Side-chain recognition between a minibinder and a NERD domain-containing protein

The target was a NERD domain-containing protein from an unclassified Nocardioides, possibly a single domain of it, and the binder was a 65-residue minibinder. Every structure and effect described here was predicted, and none was measured.

Target sequence: MQPLLSKGWVALHDVAWPGRPRASIDHVVFGPGGVFVIRRVGWSGRVDVQDGLLRQNGRTRDKVIGDAAEAARAVAEAMGGVEATAVVCVERDEPIEAWADDVLVCSPSKLVALLASLPETMDEATVARHEHRSPTTLPPSAVPRSMRSGRWWSR

Starting design: MKSREEKLKLIKKIVEEIEKNPENYSMVASHLAHRLQRAKKRGDDDLYEIVKLILSLFKPLRPFI

Folding the sequences together gives this model.
């Protein structure tokens, strides 16, 4: 994410899930190309999206998709009703880019490439306003990471 | 707030750069299509018009030629 910071993107990490005090959101990233609410998964095995369904080793991961969509809606509301894209980022080198319903499923390299390529739909003043308000609207999680129920990511 | 003419100029420049790097083309286009539908459902007319303008200038027809 560091190259995007020089291009007017803001990244918030370990964000308290609005309305779910014991849960957190891995990343909220916003900038010229819009608002992105990101969950990372470190799954092993085969991961693909077929017929709009995210699968891992043939097993459909509907709950992960549903939770990502809910997180994006909560963040969008907390930011004052903005439009946001829900992302499930599958941590691996192979290129993944597909839509499961209205949730973007991608590998880290594809996500970075997308954000770097998007045309401006949110001007600099708006990005700055959201960044200024973010300690209030999207505070970092106050619950120790080991005790959070909504932690989607194990390192 | 930028005028419509200034927005159009910036959007055209960005679309031209994306078209020079076709590996990113389909992902950007599909993302914008999803944003268009969300803007429509939300009644966000300003976002809807901006994204629609971007898509109209974005040579999405080229992948089908």
């Amino acid at each position: 994410m560091q190259p995007l910071l020089s291009k007017g993107w803001v990244a918030l990490h370990d964000v308290a899930w609005p309305g779910r005090p014991r849960a957190s959101i891995d990343h909220v990233v916003f900038g010229p190309g819009g608002v992105f609410v990101i969950r990372r998964v470190g799954w092993s095995g085969r991961v693909d999206v077929q017929d709009g369904l995210l699968r891992q080793n043939g097993r459909t991961r509907d709950k992960v998709i549903g939770d990502a969509a809910e997180a994006a809606r909560a963040v969008a509301e907390a930011m004052g009703g903005v439009e946001a894209t829900a992302v499930v980022c599958v941590e691996r080198d192979e290129p993944i880019e597909a839509w499961a319903d209205d949730v973007l499923v991608c590998s880290p390299s594809k996500l970075v490439a997308l954000l770097a390529s998007l045309p401006e739909t949110m001007d600099e003043a708006t990005v700055a306003r959201h960044e200024h308000r973010s300690p209030t609207t999207l505070p970092p999680s106050a619950v120790p990471r080991s005790m959070r129920s909504g932690r989607w990511w194990s390192r | 707030m930028k005028s419509r003419e200034e927005k159009l100029k910036l959007i055209k420049k960005i679309v031209e750069e994306i078209e020079k790097n076709p590996e990113n083309y389909s992902m950007v286009a599909s993302h914008l299509a999803h944003r268009l539908q969300r803007a429509k459902k939300r009644g966000d007319d300003d976002l809807y018009e901006i994204v629609k303008l971007i898509l109209s200038l974005f040579k999405p027809l080229r992948p089908f030629i």

The starting design lay against the target mainly through its second helix. Binder Met27, Val28, His31 and Leu32 covered a largely nonpolar patch that included target Phe36, Leu114, Leu118 and Pro119. Further along, binder His34, Arg35, Arg38 and Arg42 faced an acidic region around target Glu83 and Asp102. The first and third helices contributed Ile14 and Ile54, both resting on target Pro119. This design was the first running best.

1. Introduced into the running best, Arg35Leu produced a predicted loss in binding. The arginine had formed a salt bridge with target Glu83 and hydrogen bonds to target Thr121 and the Gly33 backbone. Leucine's side chain can make none of these, a likely reason for the loss, although the mutant could not be placed reliably.

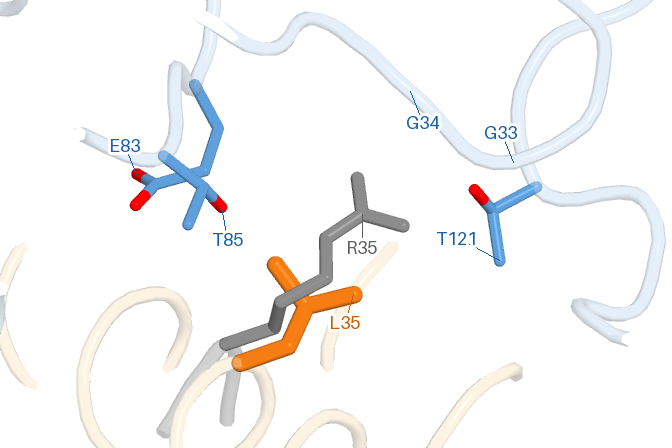
Arg35Leu is shown with the old side chain in gray, the new in orange, and target residues including Gly33, Glu83 and Thr121 in blue. These views use one predicted model apiece and draw its polar contacts as dashes; the text goes by what most predictions agree on, which may be fewer bonds.

2. The change was Ile18His + Ser30Asn + His34Asn + Arg42Tyr, and the modelled hold on the target became far looser. Binder Ser30, His34 and Arg42 had hydrogen-bonded to target Trp99, Asp102 and the Gly81 and Val82 backbone, respectively, while Ile18 only grazed the surface. No dependable complex emerged, and no single mutation could be blamed.

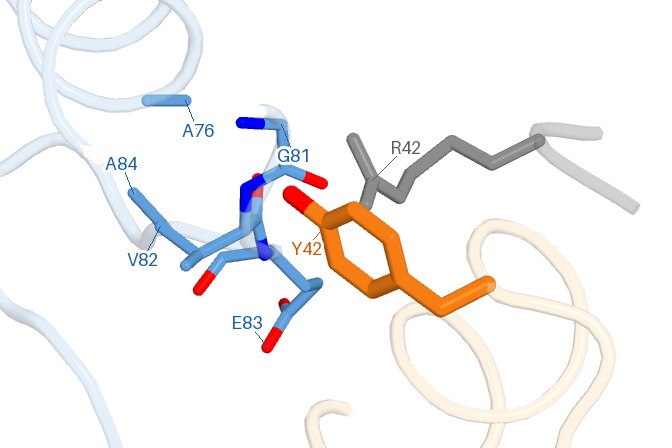
Arg42Tyr is overlaid on the earlier pose beside target Gly81, Val82 and Glu83.

3. When His34Phe was introduced, the prediction was much looser binding. The histidine had leaned on target Trp99 and hydrogen-bonded to target Asp102. Phenylalanine may have left that carboxylate short of a partner in this design, but its placement was uncertain.

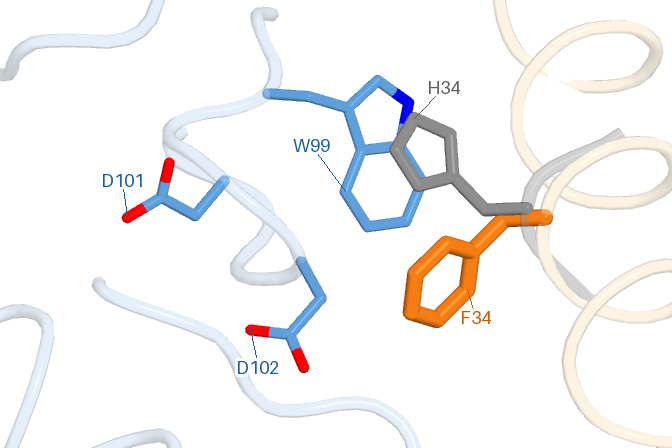
His34Phe appears with target Trp99, Asp101 and Asp102.

4. Computed binding after Asn24Phe deteriorated sharply. Early in the second helix, the asparagine had hydrogen-bonded to target Ser117. The model settled on no clear arrangement, but a bulky nonpolar ring was plausibly a poor partner for that hydroxyl.

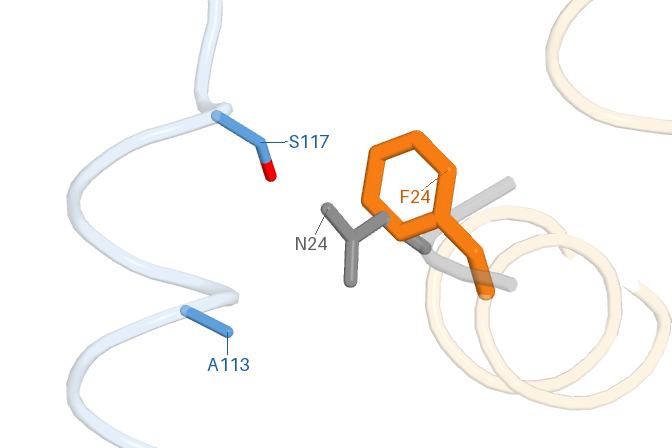
Asn24Phe appears with target Ala113 and Ser117.

5. In the running best, Met27His produced a loss in predicted binding. Methionine had lain against target Glu97, Lys110 and Leu114, whereas histidine engaged only Glu97, adding a hydrogen bond to it. Binder Asn24 also settled against target Ser117, but these gains apparently did not repay the lost nonpolar contact.

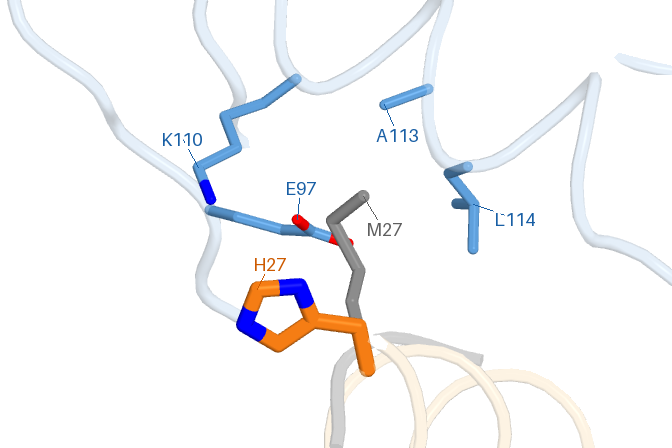
Met27His appears with target Glu97, Lys110 and Leu114.

6. With the change Lys2Arg + Ile14Val + Arg38Gly + Val51Gly, the expected hold was far looser. Binder Arg38 had bridged target Glu83 and Asp102 and Ile14 had touched target Pro119, while Lys2 and Val51 lacked lasting contacts. Glycine removes the bridging side chain and tends to destabilize helices, but the causes could not be separated and the geometry was unresolved.

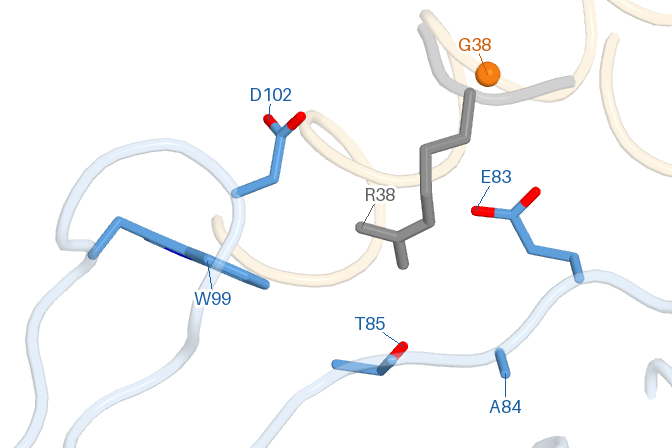
Arg38Gly appears with target Glu83, Thr85 and Asp102.

7. On introducing Ser26Gly + Met27Arg + Ile50Val + Ile54Phe, the model gave looser binding. Binder Ser26 and Ile50 had been marginal, whereas Met27 and Ile54 had rested on the target. Arginine near target Lys110 or crowding at target Pro119 might have been responsible, though no trustworthy structure supported either idea.

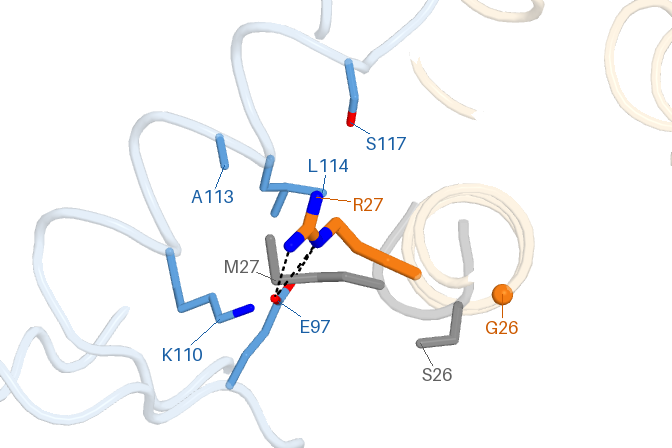
Met27Arg + Ser26Gly appear with target Glu97, Lys110 and Leu114.

8. Predicted binding after Ile18Val + Ser30Asn + His34Tyr + Arg42Asp deteriorated greatly. The binder's hydrogen-bonding residues at 30, 34 and 42 were again replaced together, and no clear binding mode remained. An aspartate beside target Glu83 may have added repulsion.

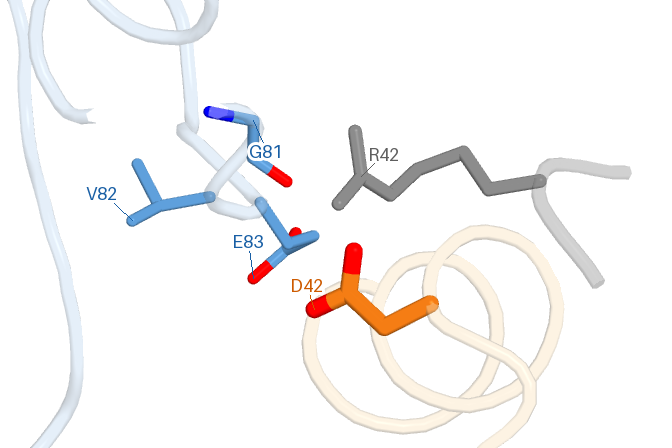
Arg42Asp is overlaid on the earlier pose beside target Gly81, Val82 and Glu83.

9. Introduced together, His34Asn + Arg38Tyr produced a large computed loss in binding. Both original side chains had engaged target Asp102, and the arginine had also paired with target Glu83. The mutant could not be positioned with confidence, but two neutral replacements presumably served these acids poorly.

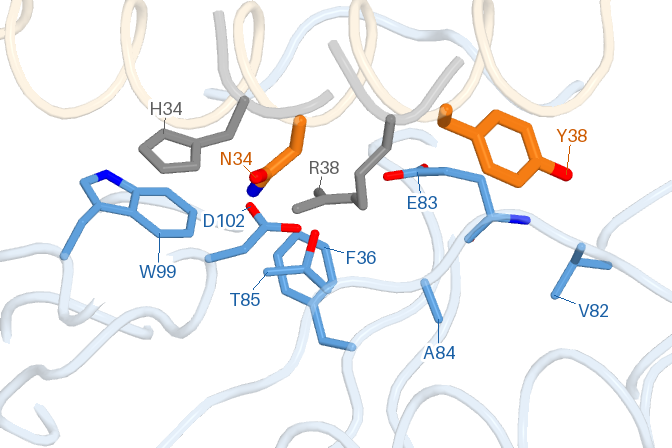
His34Asn + Arg38Tyr are overlaid on the earlier pose beside target Glu83, Trp99 and Asp102.

10. The change was His34Val, and the predicted hold became looser. Valine cannot replace the hydrogen bond to target Asp102 and offers target Trp99 less surface than a ring. Either could have mattered, as the new contacts were undetermined.

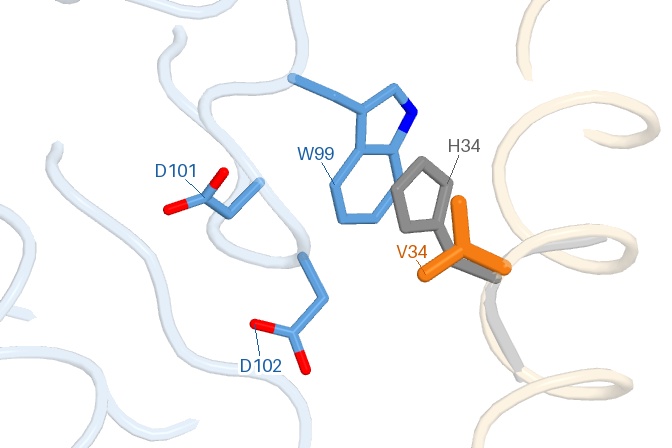
His34Val appears with target Trp99, Asp101 and Asp102.

11. When Arg38Phe was introduced, much looser binding was predicted. Besides its salt bridges, the arginine had hydrogen-bonded to target Thr85 and the Ala84 backbone. The complex was poorly defined, but this lone mutation suggested that aromatic bulk could not substitute for that polar network.

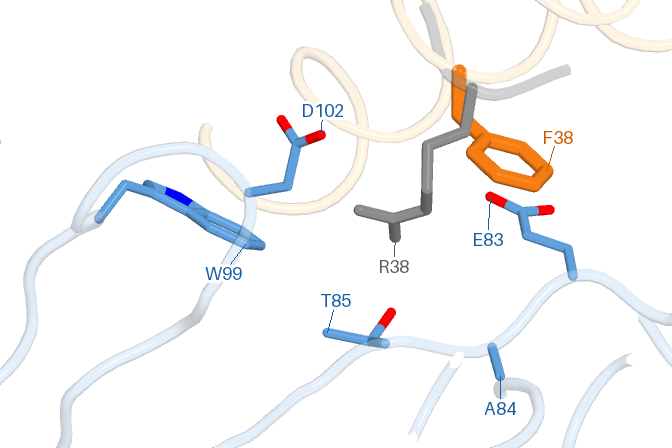
Arg38Phe appears with target Glu83, Ala84, Thr85 and Asp102.

12. Modelled binding after Arg35His + Ile50Thr deteriorated steeply. Histidine, shorter and mostly neutral, probably could not span target Gly33, Glu83 and Thr121 as arginine had. Binder Ile50 had only brushed Thr121, but its share remained unknown, and no reliable structure was obtained.

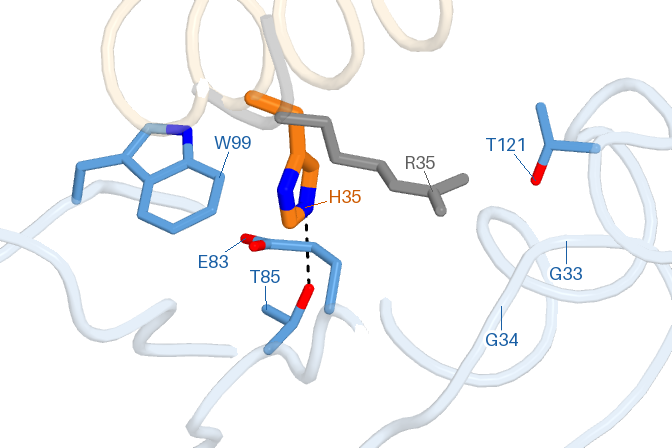
Arg35His appears with target Gly33, Glu83 and Thr121.

13. Introduced into the running best, Ile14Trp produced a large predicted gain in binding. Isoleucine had reached only target Pro119, whereas tryptophan lay along target Pro119, Glu120 and Thr121 and hydrogen-bonded to the Glu120 backbone. Its broad ring and NH donor apparently outweighed the loss of binder Arg38's bond to target Ala84. This design became the running best.

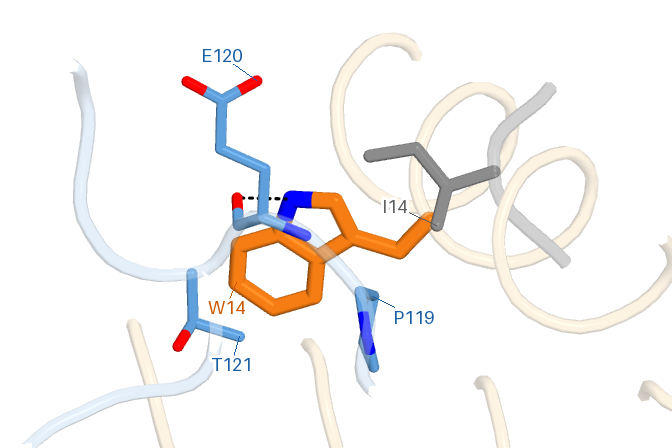
Ile14Trp appears with target Pro119, Glu120 and Thr121, the old binder overlaid on the new pose.

14. With the change Asn24Gly + Arg35Trp, the computed hold was far looser. Glycine lost the hydrogen bond to target Ser117, and tryptophan still touched target Glu83 and Thr121 but made none of arginine's polar bonds. Binder Arg42 gained a salt bridge to target Glu83, while binder Arg38 lost its own to target Asp102. Contact alone seemed insufficient here.

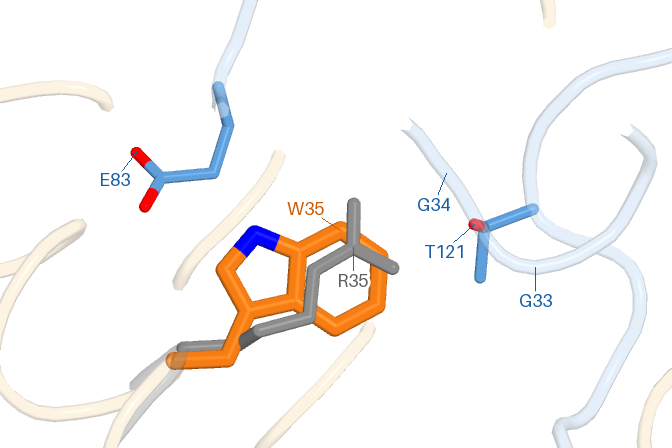
Arg35Trp appears with target Gly33, Glu83 and Thr121.

15. On introducing His34Phe + Gln37Arg, the model gave tighter binding. Phenylalanine nestled against target Thr85, Trp99 and Asp102, and position 37, previously disengaged, formed a salt bridge with Asp102. Binder His31 gained contacts with target Thr85 and Trp99, although binder Arg35 lost its bridge to Glu83 and binder Arg38 its bond to Thr85. The new arginine may have supplied the polar partner missing in design 3, but Trp14 was also now present, so the cause was not isolated. Both mutations were carried forward.

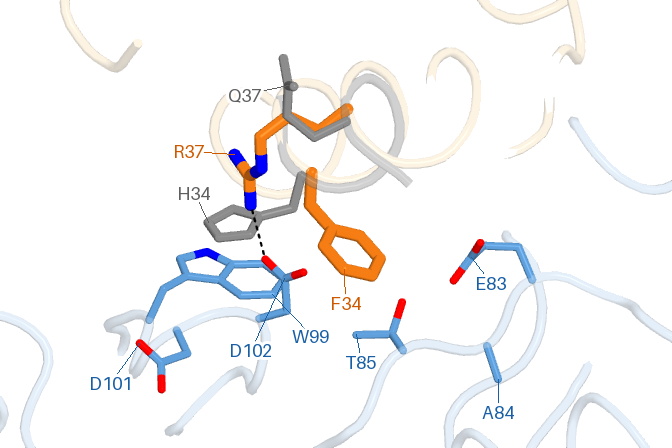
His34Phe + Gln37Arg appear with target Thr85, Trp99 and Asp102.

16. Expected binding after Glu17Thr + Phe34Ile deteriorated sharply. The glutamate had touched target Pro119 and bonded to the backbone of target Glu120 despite their like charges, whereas threonine made no lasting contact. Isoleucine kept target Trp99 and Asp102 but lost Thr85. Binder Lys13 and Trp14 also released Glu120, so either site could have contributed.

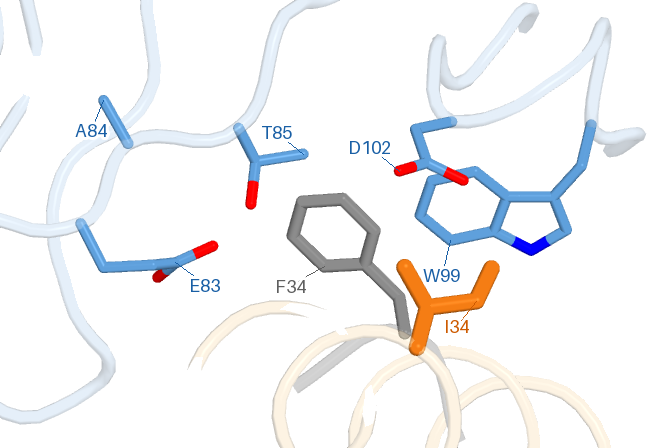
Phe34Ile appears with target Thr85, Trp99 and Asp102.

17. In the running best, Trp14Ile + His31Val + Phe34Arg + Arg35Met produced a large predicted loss in binding. The binder shifted, with Ile14 retaining only target Pro119, Val31 losing target Phe36 and Thr85, and Met35 lacking the bond to target Thr121. Binder Arg34 gained a salt bridge to target Asp102 and a bond to the Asp101 backbone, apparently too little to compensate.

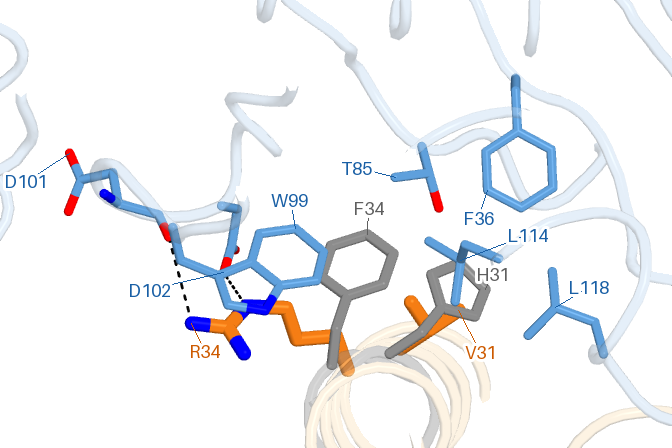
His31Val + Phe34Arg appear with target Phe36, Thr85, Trp99 and Asp102.

18. The change was Lys2Arg + Ser30Gln + Arg42Tyr + Val51Ile, and the modelled hold became tighter. The binder shifted, and Arg2, in its terminal loop, formed new salt bridges with target Glu120 and Glu124. Binder Gln30 touched target Trp99 without serine's hydrogen bond, Tyr42 gave up arginine's contacts, and Ile51 skimmed target Thr121. Binder Trp14 moved its hydrogen bond to the target Ser117 backbone, and binder Lys13 lost its bridge to Glu120. The new charge pairs were a plausible but unisolated cause, and all four mutations were kept.

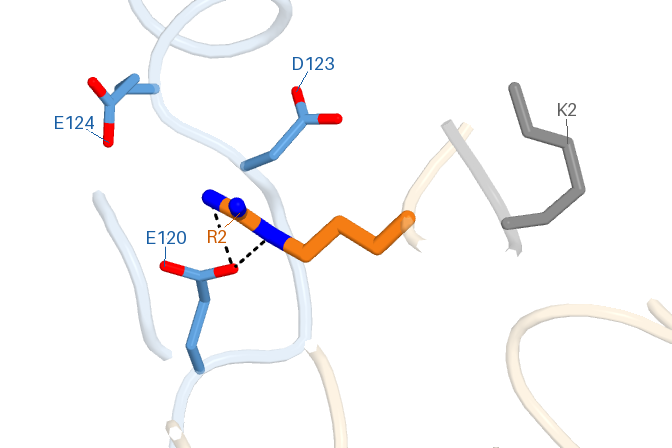
Lys2Arg appears with target Glu120, Asp123 and Glu124, the old binder overlaid on the new pose.

19. When Trp14Ile was introduced, the prediction was much looser binding. Tryptophan had covered target Pro119 and bonded to the Ser117 backbone, and without it the binder found no well-defined position. This reversal supported the inference from design 13 that the indole suited this target loop.

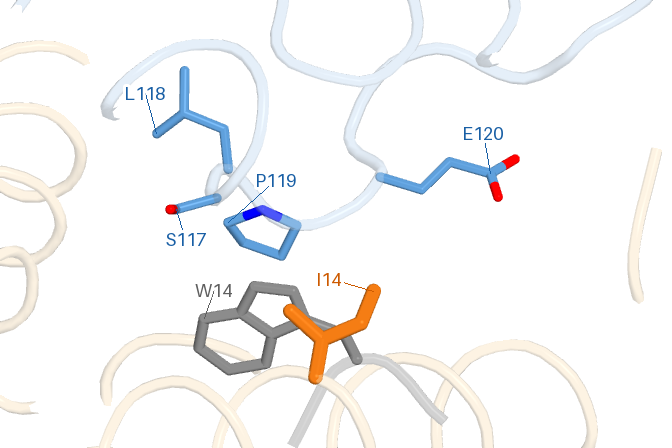
Trp14Ile appears with target Ser117, Leu118, Pro119 and Glu120.

The overall best was design 18, with a confidently modelled interface and far better predicted binding than the start. It carried Lys2Arg + Ile14Trp + Ser30Gln + His34Phe + Gln37Arg + Arg42Tyr + Val51Ile.

Final design: MRSREEKLKLIKKWVEEIEKNPENYSMVAQHLAFRLRRAKKYGDDDLYEIIKLILSLFKPLRPFI

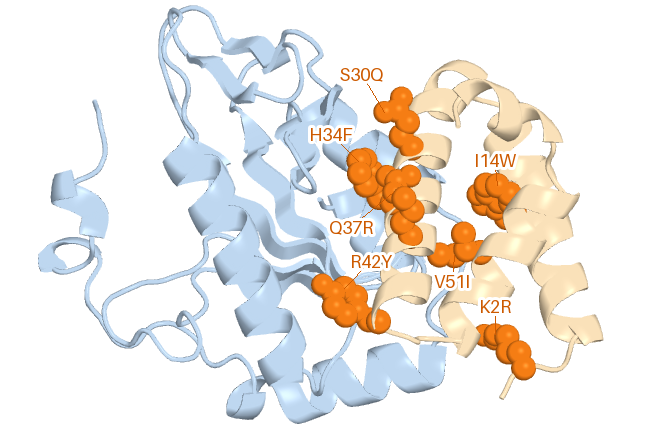
The final complex is shown with the target in pale blue, the binder in pale orange, and side chains that differ from the start as orange spheres.

Against this target, the predictions favored tryptophan at binder position 14, covering target Pro119 and bonding to nearby backbone, and arginines at 35 and 38, meeting target Glu83 and its polar neighbors. They also preferred binder Asn24 beside target Ser117 and binder Met27 against target Leu114. Binder His31 lay on target Phe36 and Thr85, but was never varied alone.

Other preferences emerged only in combinations: binder Arg2 near target Glu120 and Glu124, and binder Phe34 on target Trp99 together with Arg37, whose salt bridge was not among the final contacts. Binder Arg42 could be given up in one such combination. The predictions disfavored neutral replacements at 35 or 38, a return to isoleucine at 14, phenylalanine at 24, histidine at 27, and a nonpolar residue at 34 without accompanying changes.